Refining an antibody Fv against the toxin HicA

The target is the bacterial toxin HicA: MSQPIFQQLQHGQELSFNEVQRLIGQLGFRQVSLSRLHFIYAHDKVRELLSLQNADGKVKSWQLRQILYLVQKYQLEEV

The starting binder is an antibody Fv: VH: EVQLVESGGGLVQPGGSLRLSCAASGYDIEFYAIHWVRQAPGKGLEWVARVSPGEGSTSYNQKFKGRFTLSVDNSKNTAYLQMNSLRAEDTAVYYCARFILDWWGQGTLVTVSS VL: DIQMTQSPSSLSASVGDRVTITCRSSQSITDSESGNVLHWYQQKPGKAPKLLIYTTSHLGSGVPSRFSGSGSGTDFTLTISSLQPEDFATYFCSQQNDDSATFGQGTKVEIK

A model of the two together, with the target as the first chain:
């Protein structure tokens, strides 16, 4: 599992919230919430839902670990 | 496979204390919020408290203020609900559930009676 | 706090019937300024609740397509298009945000 998107997400603390959103969209996550405070995402191959919060333009480190965990668990690839 | 298993329920006298456990398996508990929700016999669902993933910030239903405390031990993949100063109206099945309450444990019964 | 009110409190229906349950919030929960999302749960006697519908209209894992959710603002609906014997249960709506969750009082569905 050495996709360019995965490698970018491993350094995700250097990325903006919007850049992380774009990267998970490229992996097939789609936003299913209507609330700006809860960015809930679903993926056709992922049983879990993903929640992101915009923390002053950034994603918190535990959320990045969660994303990496799901990408590895389901072997997600760019769509 | 994801599982949440509650334990620690039982019979306790009014004014007593119990600590409930929610043991998670199949995922790391640090990734998703853990909630406690209770259901008194024959009644609906009542949200009790939440601990957030990561740093473990907590939020409580104000109805229980000062009596209930949530904590997490990531090394044991387990969340805890400490319940103090228990009253008869606290008699309920206590469930733990994660995230948007998409996975629930089987519940543990707490009975507060003389 | 946001209060959730379900209607009806109970209903009785036959297999094959279309069943509709409504949930009303005390304030709007689908506008862009709220942090609230709406979910539906099914609970059978002696069992834990099970996620049925998340974020107003999305089916939970393994949930049959006869279940659907809709709504916006303060008014939300769970529909069972063709009631089956296994759908005998109590249904709860909920709203959830960063601070808390609240549940409707429940709707008990009984099979005639």

Residues are numbered sequentially along each chain. Binder residues are marked VH or VL, and all others belong to HicA. Every structure here is a computed prediction, and every outcome comes from scoring its interface rather than from measurement.

The site has three parts. A helix carrying Trp62, Arg65, Gln66 and Tyr69 faces CDR-H1 and CDR-H2. The stretch from Arg47 to Ser51, including acidic Glu48 and hydrophobic Leu49, meets CDR-H3. A patch around Val32, His38 and Ile40 lies against VL. The starting Fv is the first working design, and each round is compared with the working design of the moment.

Round 1 puts isoleucine in place of VL Tyr54, a framework residue, and the prediction is essentially unchanged. Tyrosine rests against Val32 and Leu49, whereas isoleucine reaches only Leu49. Contacts elsewhere come and go, and the mutation is not kept.

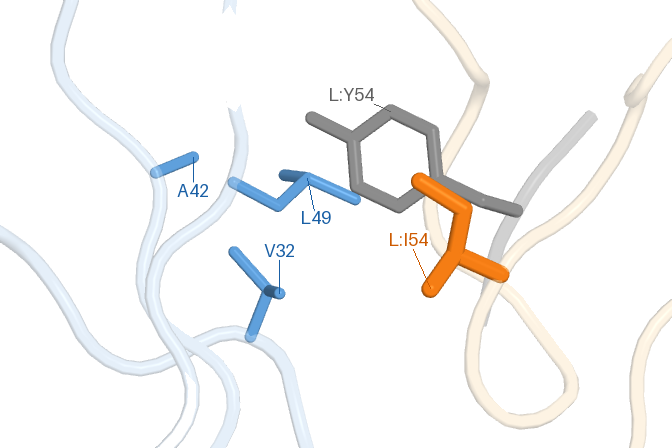
Isoleucine (orange) in place of VL Tyr54 (gray), with HicA Val32, Ala42 and Leu49 (blue). The close-ups each come from a single predicted structure, whose polar contacts are dashed; a bond that most other predictions lack is treated as absent in the text.

Round 2 tries leucine in place of VH Phe31, in CDR-H1, and gives a large predicted gain. Leucine keeps the packing against Arg65 and Tyr69 and the backbone hydrogen bond to Gln66, though not the packing on Gln66. VH Tyr27 and VH Tyr32 now meet Tyr69, and Glu48 trades its contact with VH Tyr32 for a salt bridge to VH Arg98. The smaller hydrophobic side chain may let its neighbors settle more closely. This becomes the working design.

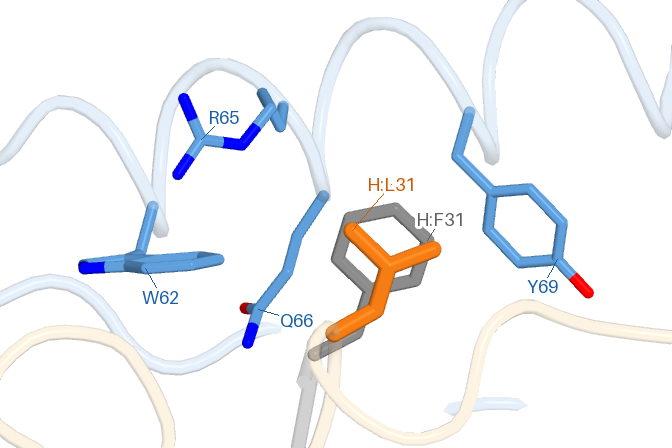
Leucine in place of VH Phe31, with Trp62, Arg65, Gln66 and Tyr69.

In round 3, valine in place of VL Tyr54 is favored by the calculation. It holds Leu49 and gives up Val32 and Ala42, while neighboring VL Thr55 gains a hydrogen bond to the Val32 backbone and a contact with Ile40. Valine may leave room that tyrosine and isoleucine do not, although isoleucine was tested in an earlier background. Valine is carried forward.

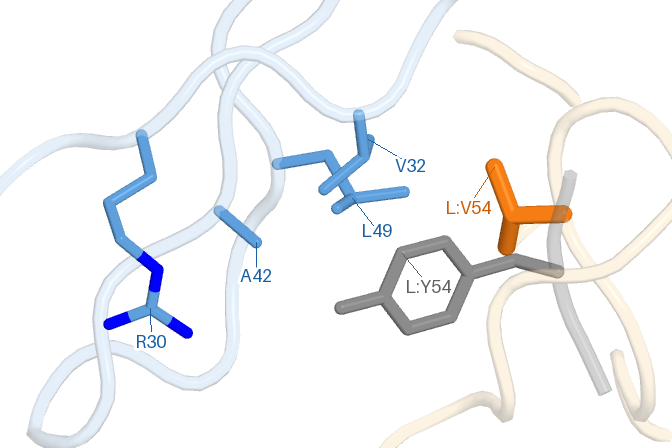
Valine in place of VL Tyr54, with Arg30, Val32, Ala42 and Leu49.

Round 4 combines phenylalanine in place of VH Tyr32, asparagine in place of VH Phe99 and tyrosine in place of VL Val37. The set is predicted to boost binding. VH Phe32 keeps the contacts with Gln66 and Tyr69. In CDR-H3, VH Asn99 exchanges packing on Leu49 and Ser51 for a hydrogen bond to the Leu49 backbone, which VH Asp102 now also bonds. In CDR-L1, VL Tyr37 retains His38 and Ile40, extends to Ser33 and Ser35, and hydrogen-bonds to the His38 backbone. Pairing with the target's backbone may help, but no single mutation can be credited. All three are kept.

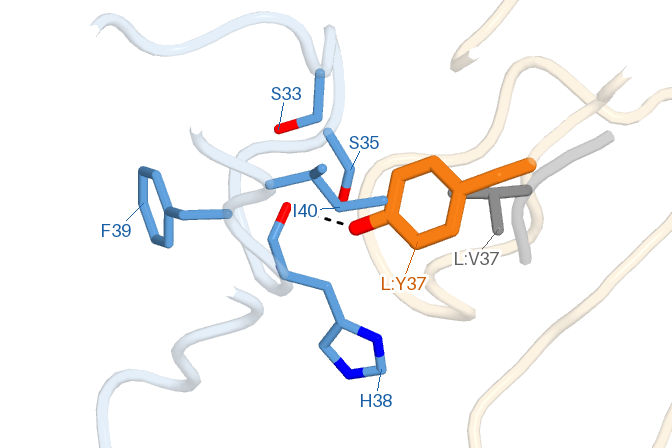
Tyrosine in place of VL Val37, with Ser33, Ser35, His38, Phe39 and Ile40.

Round 5 puts phenylalanine in place of VH Leu31, tyrosine in place of VH Phe32 and alanine in place of VH Gly54. The result is a large predicted loss. Alanine, in CDR-H2, leans on Trp62, which glycine only grazes. However, VH Phe31 loses packing on Gln66, and VH Tyr32 turns from Tyr69 to Glu48. Round 2 makes the restored phenylalanine a likely contributor. The set is dropped.

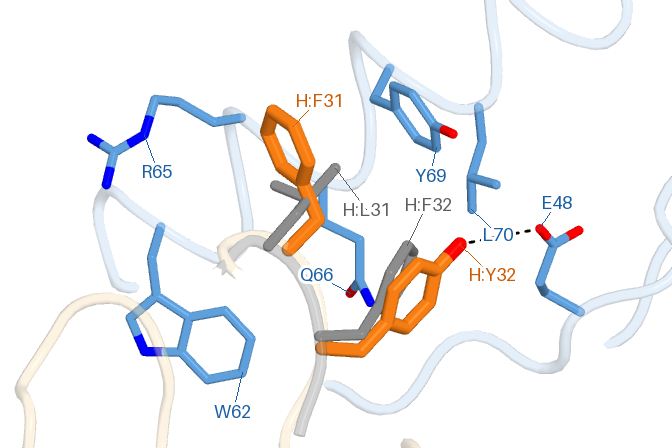
Phenylalanine in place of VH Leu31 and tyrosine in place of VH Phe32, with Glu48, Arg65, Gln66 and Tyr69.

Round 6 uses phenylalanine in place of VH Leu31, alanine in place of VH Gly54 and leucine in place of VL Asp98, and is computed to be unfavorable. Alanine meets Trp62 and forms a backbone hydrogen bond to Arg65, but VH Phe31 again loses packing on Gln66, and the salt bridge from VH Glu30 to Arg65 disappears. In CDR-L3, nonpolar leucine touches His38 and Gln53 without aspartate's hydrogen bonds. The causes cannot be separated, and the working design stands.

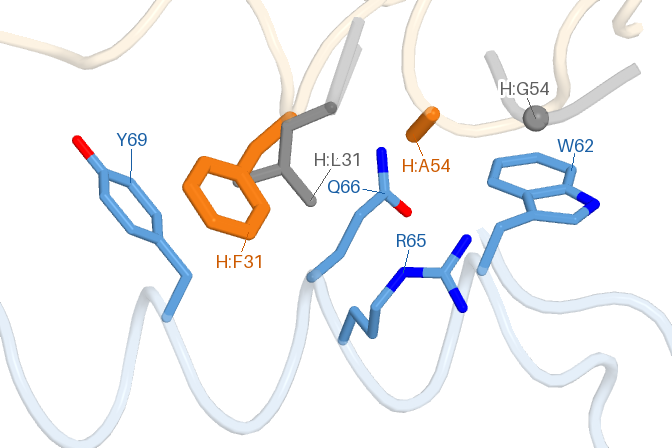
Phenylalanine in place of VH Leu31 and alanine in place of VH Gly54, with Trp62, Arg65, Gln66 and Tyr69.

In round 7, glutamate in place of VH Asp102, in CDR-H3, scores about level. The longer acid keeps the bond to the Leu49 backbone, adding contact with Glu48 and a backbone hydrogen bond to Arg47. Either acid seems to serve, and aspartate stays.

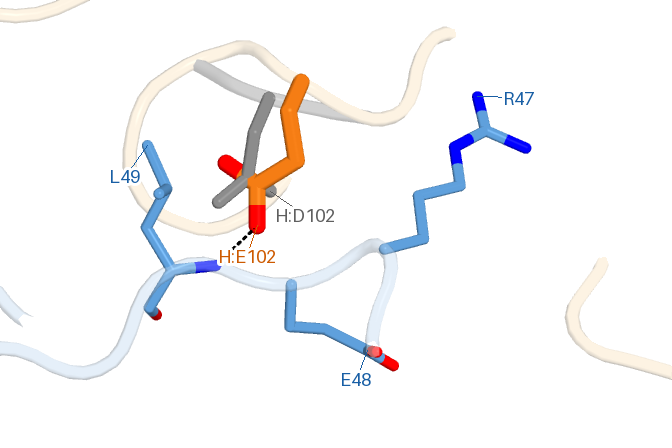
Glutamate in place of VH Asp102, with Arg47, Glu48 and Leu49.

Round 8 introduces asparagine in place of VH Leu31, histidine in place of VH Arg98 and isoleucine in place of VL Ser34. The calculation strongly disfavors the set. Asparagine keeps Tyr69 but stops packing against Arg65 and Gln66. Histidine, shorter and mostly neutral, loses the salt bridge to Glu48. Isoleucine merely brushes Leu37, from a position that had no stable contact. Either VH mutation could explain the loss, and none of the three is kept.

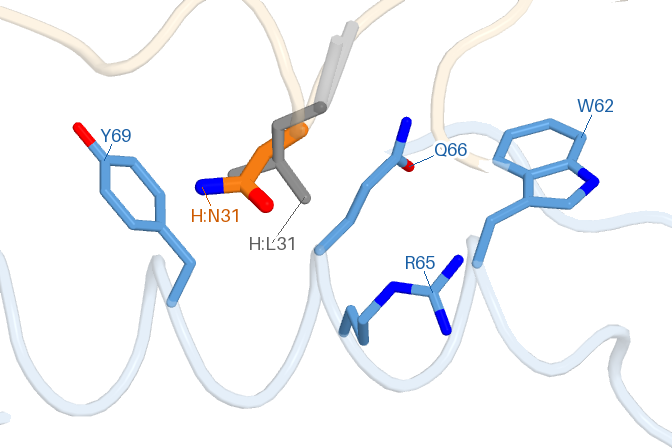
Asparagine in place of VH Leu31, with Trp62, Arg65, Gln66 and Tyr69.

Round 9 tests tryptophan in place of VH Glu30, in CDR-H1, with no clear predicted change. The salt bridge to Arg65 gives way to packing on the same residue, apparently an even trade. Glutamate remains.

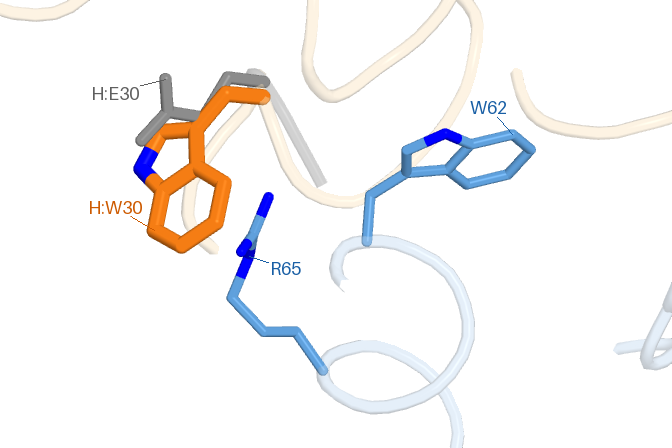
Tryptophan in place of VH Glu30, with Trp62 and Arg65.

In round 10, leucine in place of VH Ile100, in CDR-H3, is superior by the score. Both isomers sit against Leu49, but leucine gives up Ile40, and VL His58 loses Ala42. The contacts do not explain the gain. Leucine joins the working design.

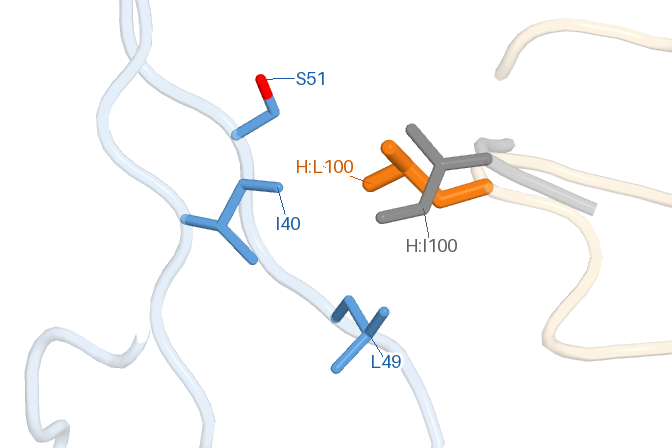
Leucine in place of VH Ile100, with Ile40, Leu49 and Ser51.

Round 11, asparagine in place of VL Ser32, is computed to be neutral. This CDR-L1 serine scarcely reaches Ser35, and asparagine finds no lasting partner, so little seems at stake. Serine stays.

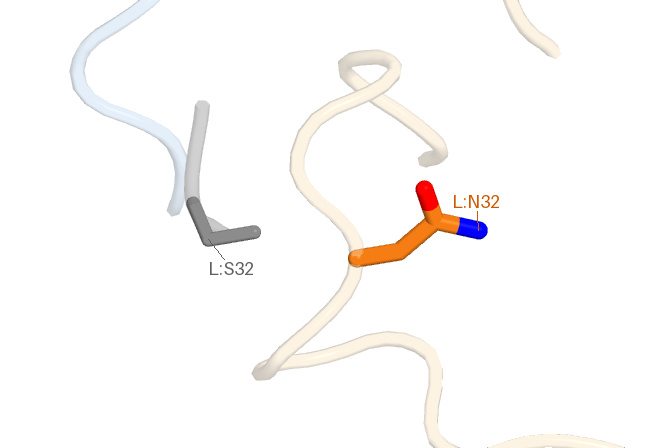
Asparagine in place of VL Ser32, with the old binder laid onto the new pose and no HicA residue near enough to draw.

Round 12 puts asparagine in place of VH Arg98 and is predicted to diminish binding sharply. Arginine lies along Glu48 and forms a salt bridge with it, while the short, uncharged asparagine makes no stable contact. The bridge from VH Glu30 to Arg65 also goes. Pairing with Glu48 appears to outweigh arginine's closeness to the similarly charged Lys73, and arginine is retained.

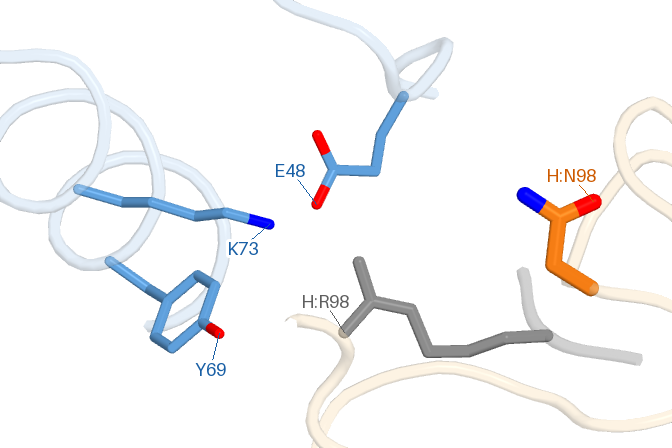
Asparagine in place of VH Arg98, with Glu48, Tyr69 and Lys73.

Round 13 joins aspartate in place of VH Leu31, isoleucine in place of VH Leu100 and tyrosine in place of VL Ser32. The result is inferior by the score. Aspartate forms a salt bridge to Arg65, but VH Glu30 loses its own, and leucine's packing on the helix is gone. Isoleucine regains Ile40 and tyrosine reaches Leu34. The lost packing and the reversal of round 10 may both contribute. The set is discarded.

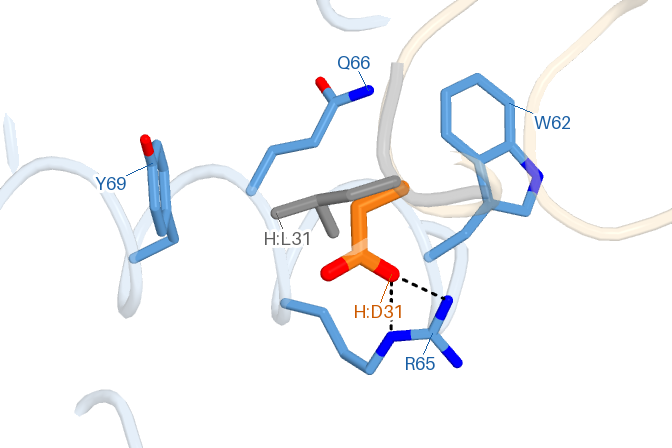
Aspartate in place of VH Leu31, with Trp62, Arg65, Gln66 and Tyr69.

In round 14, phenylalanine in place of VL Asp31 leaves the prediction about where it was. The CDR-L1 aspartate only skims Leu34, and the ring finds nothing to rest on. It is not adopted.

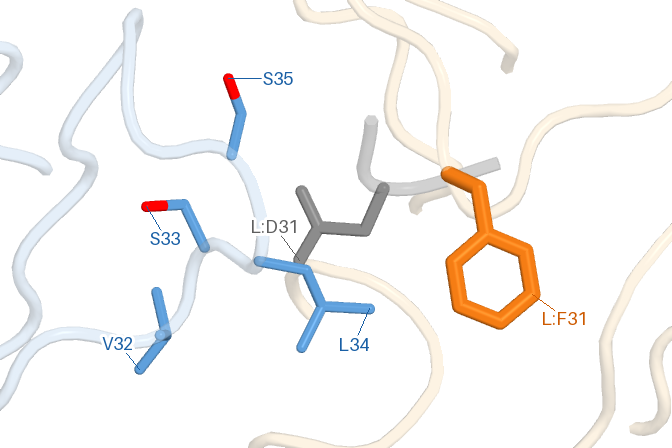
Phenylalanine in place of VL Asp31, with Val32, Ser33, Leu34 and Ser35.

Round 15 tries tryptophan in place of VL Tyr37, and the calculation shows no clear preference. Tryptophan keeps Ile40 and packs against His38, perhaps offsetting the lost Ser33 contact and the lost bond to the His38 backbone. Tyrosine stays.

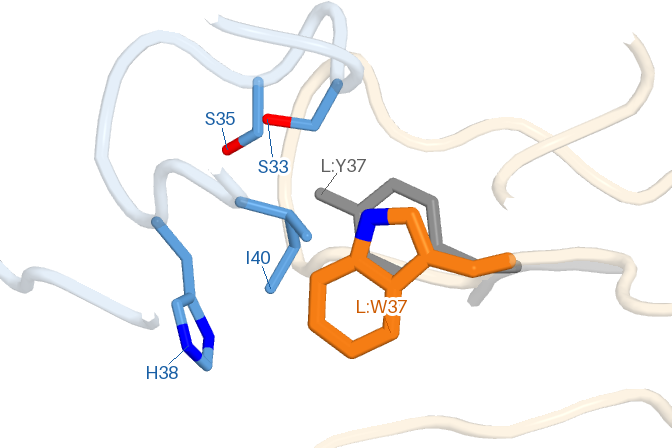
Tryptophan in place of VL Tyr37, with Ser33, Ser35, His38 and Ile40.

In round 16, glutamate in place of VL Asp98 scores about the same. Hydrogen bonding shifts from His38 and Gln53 to Ser51, suggesting that either acid can find a polar partner here. Aspartate is retained.

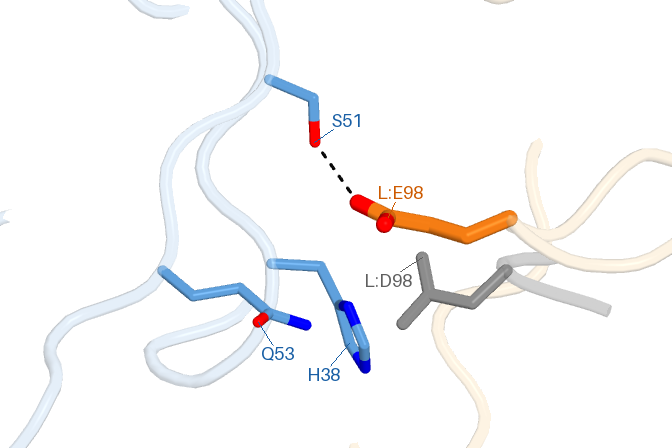
Glutamate in place of VL Asp98, with His38, Ser51 and Gln53.

The best design overall is the one from round 10, a large predicted gain over the start with a confidently modelled interface. It carries VH Leu31, Phe32, Asn99 and Leu100, together with VL Tyr37 and Val54.

Its sequence is: VH: EVQLVESGGGLVQPGGSLRLSCAASGYDIELFAIHWVRQAPGKGLEWVARVSPGEGSTSYNQKFKGRFTLSVDNSKNTAYLQMNSLRAEDTAVYYCARNLLDWWGQGTLVTVSS VL: DIQMTQSPSSLSASVGDRVTITCRSSQSITDSESGNYLHWYQQKPGKAPKLLIVTTSHLGSGVPSRFSGSGSGTDFTLTISSLQPEDFATYFCSQQNDDSATFGQGTKVEIK

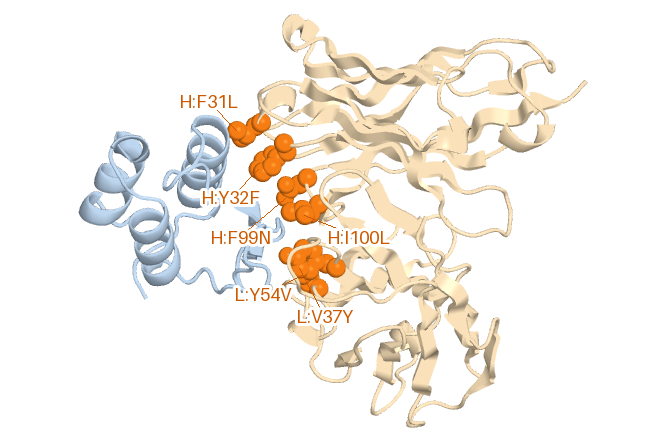
The final complex, with HicA in pale blue, the binder in pale orange and the side chains that differ from the start as orange spheres.

Against HicA, the predictions most clearly favor leucine at VH 31, an aliphatic side chain lying across Arg65, Gln66 and Tyr69, and the long, positive VH Arg98 paired with Glu48. Around Leu49 they favor leucine at VH 100 and the compact valine at VL 54. VH Phe32, VH Asn99 and VL Tyr37 are favored as a group, supplying aromatic packing and hydrogen bonds to the target's backbone. Either acid is tolerated at VH 102 and VL 98, as is tryptophan at VH 30 or VL 37, while the single mutations at VL 31 and VL 32 offer no computed benefit. The calculations argue against phenylalanine at VH 31 and against short, neutral replacements for VH Arg98. Small polar residues at VH 31 also look unfavorable, though they were tested only alongside other mutations.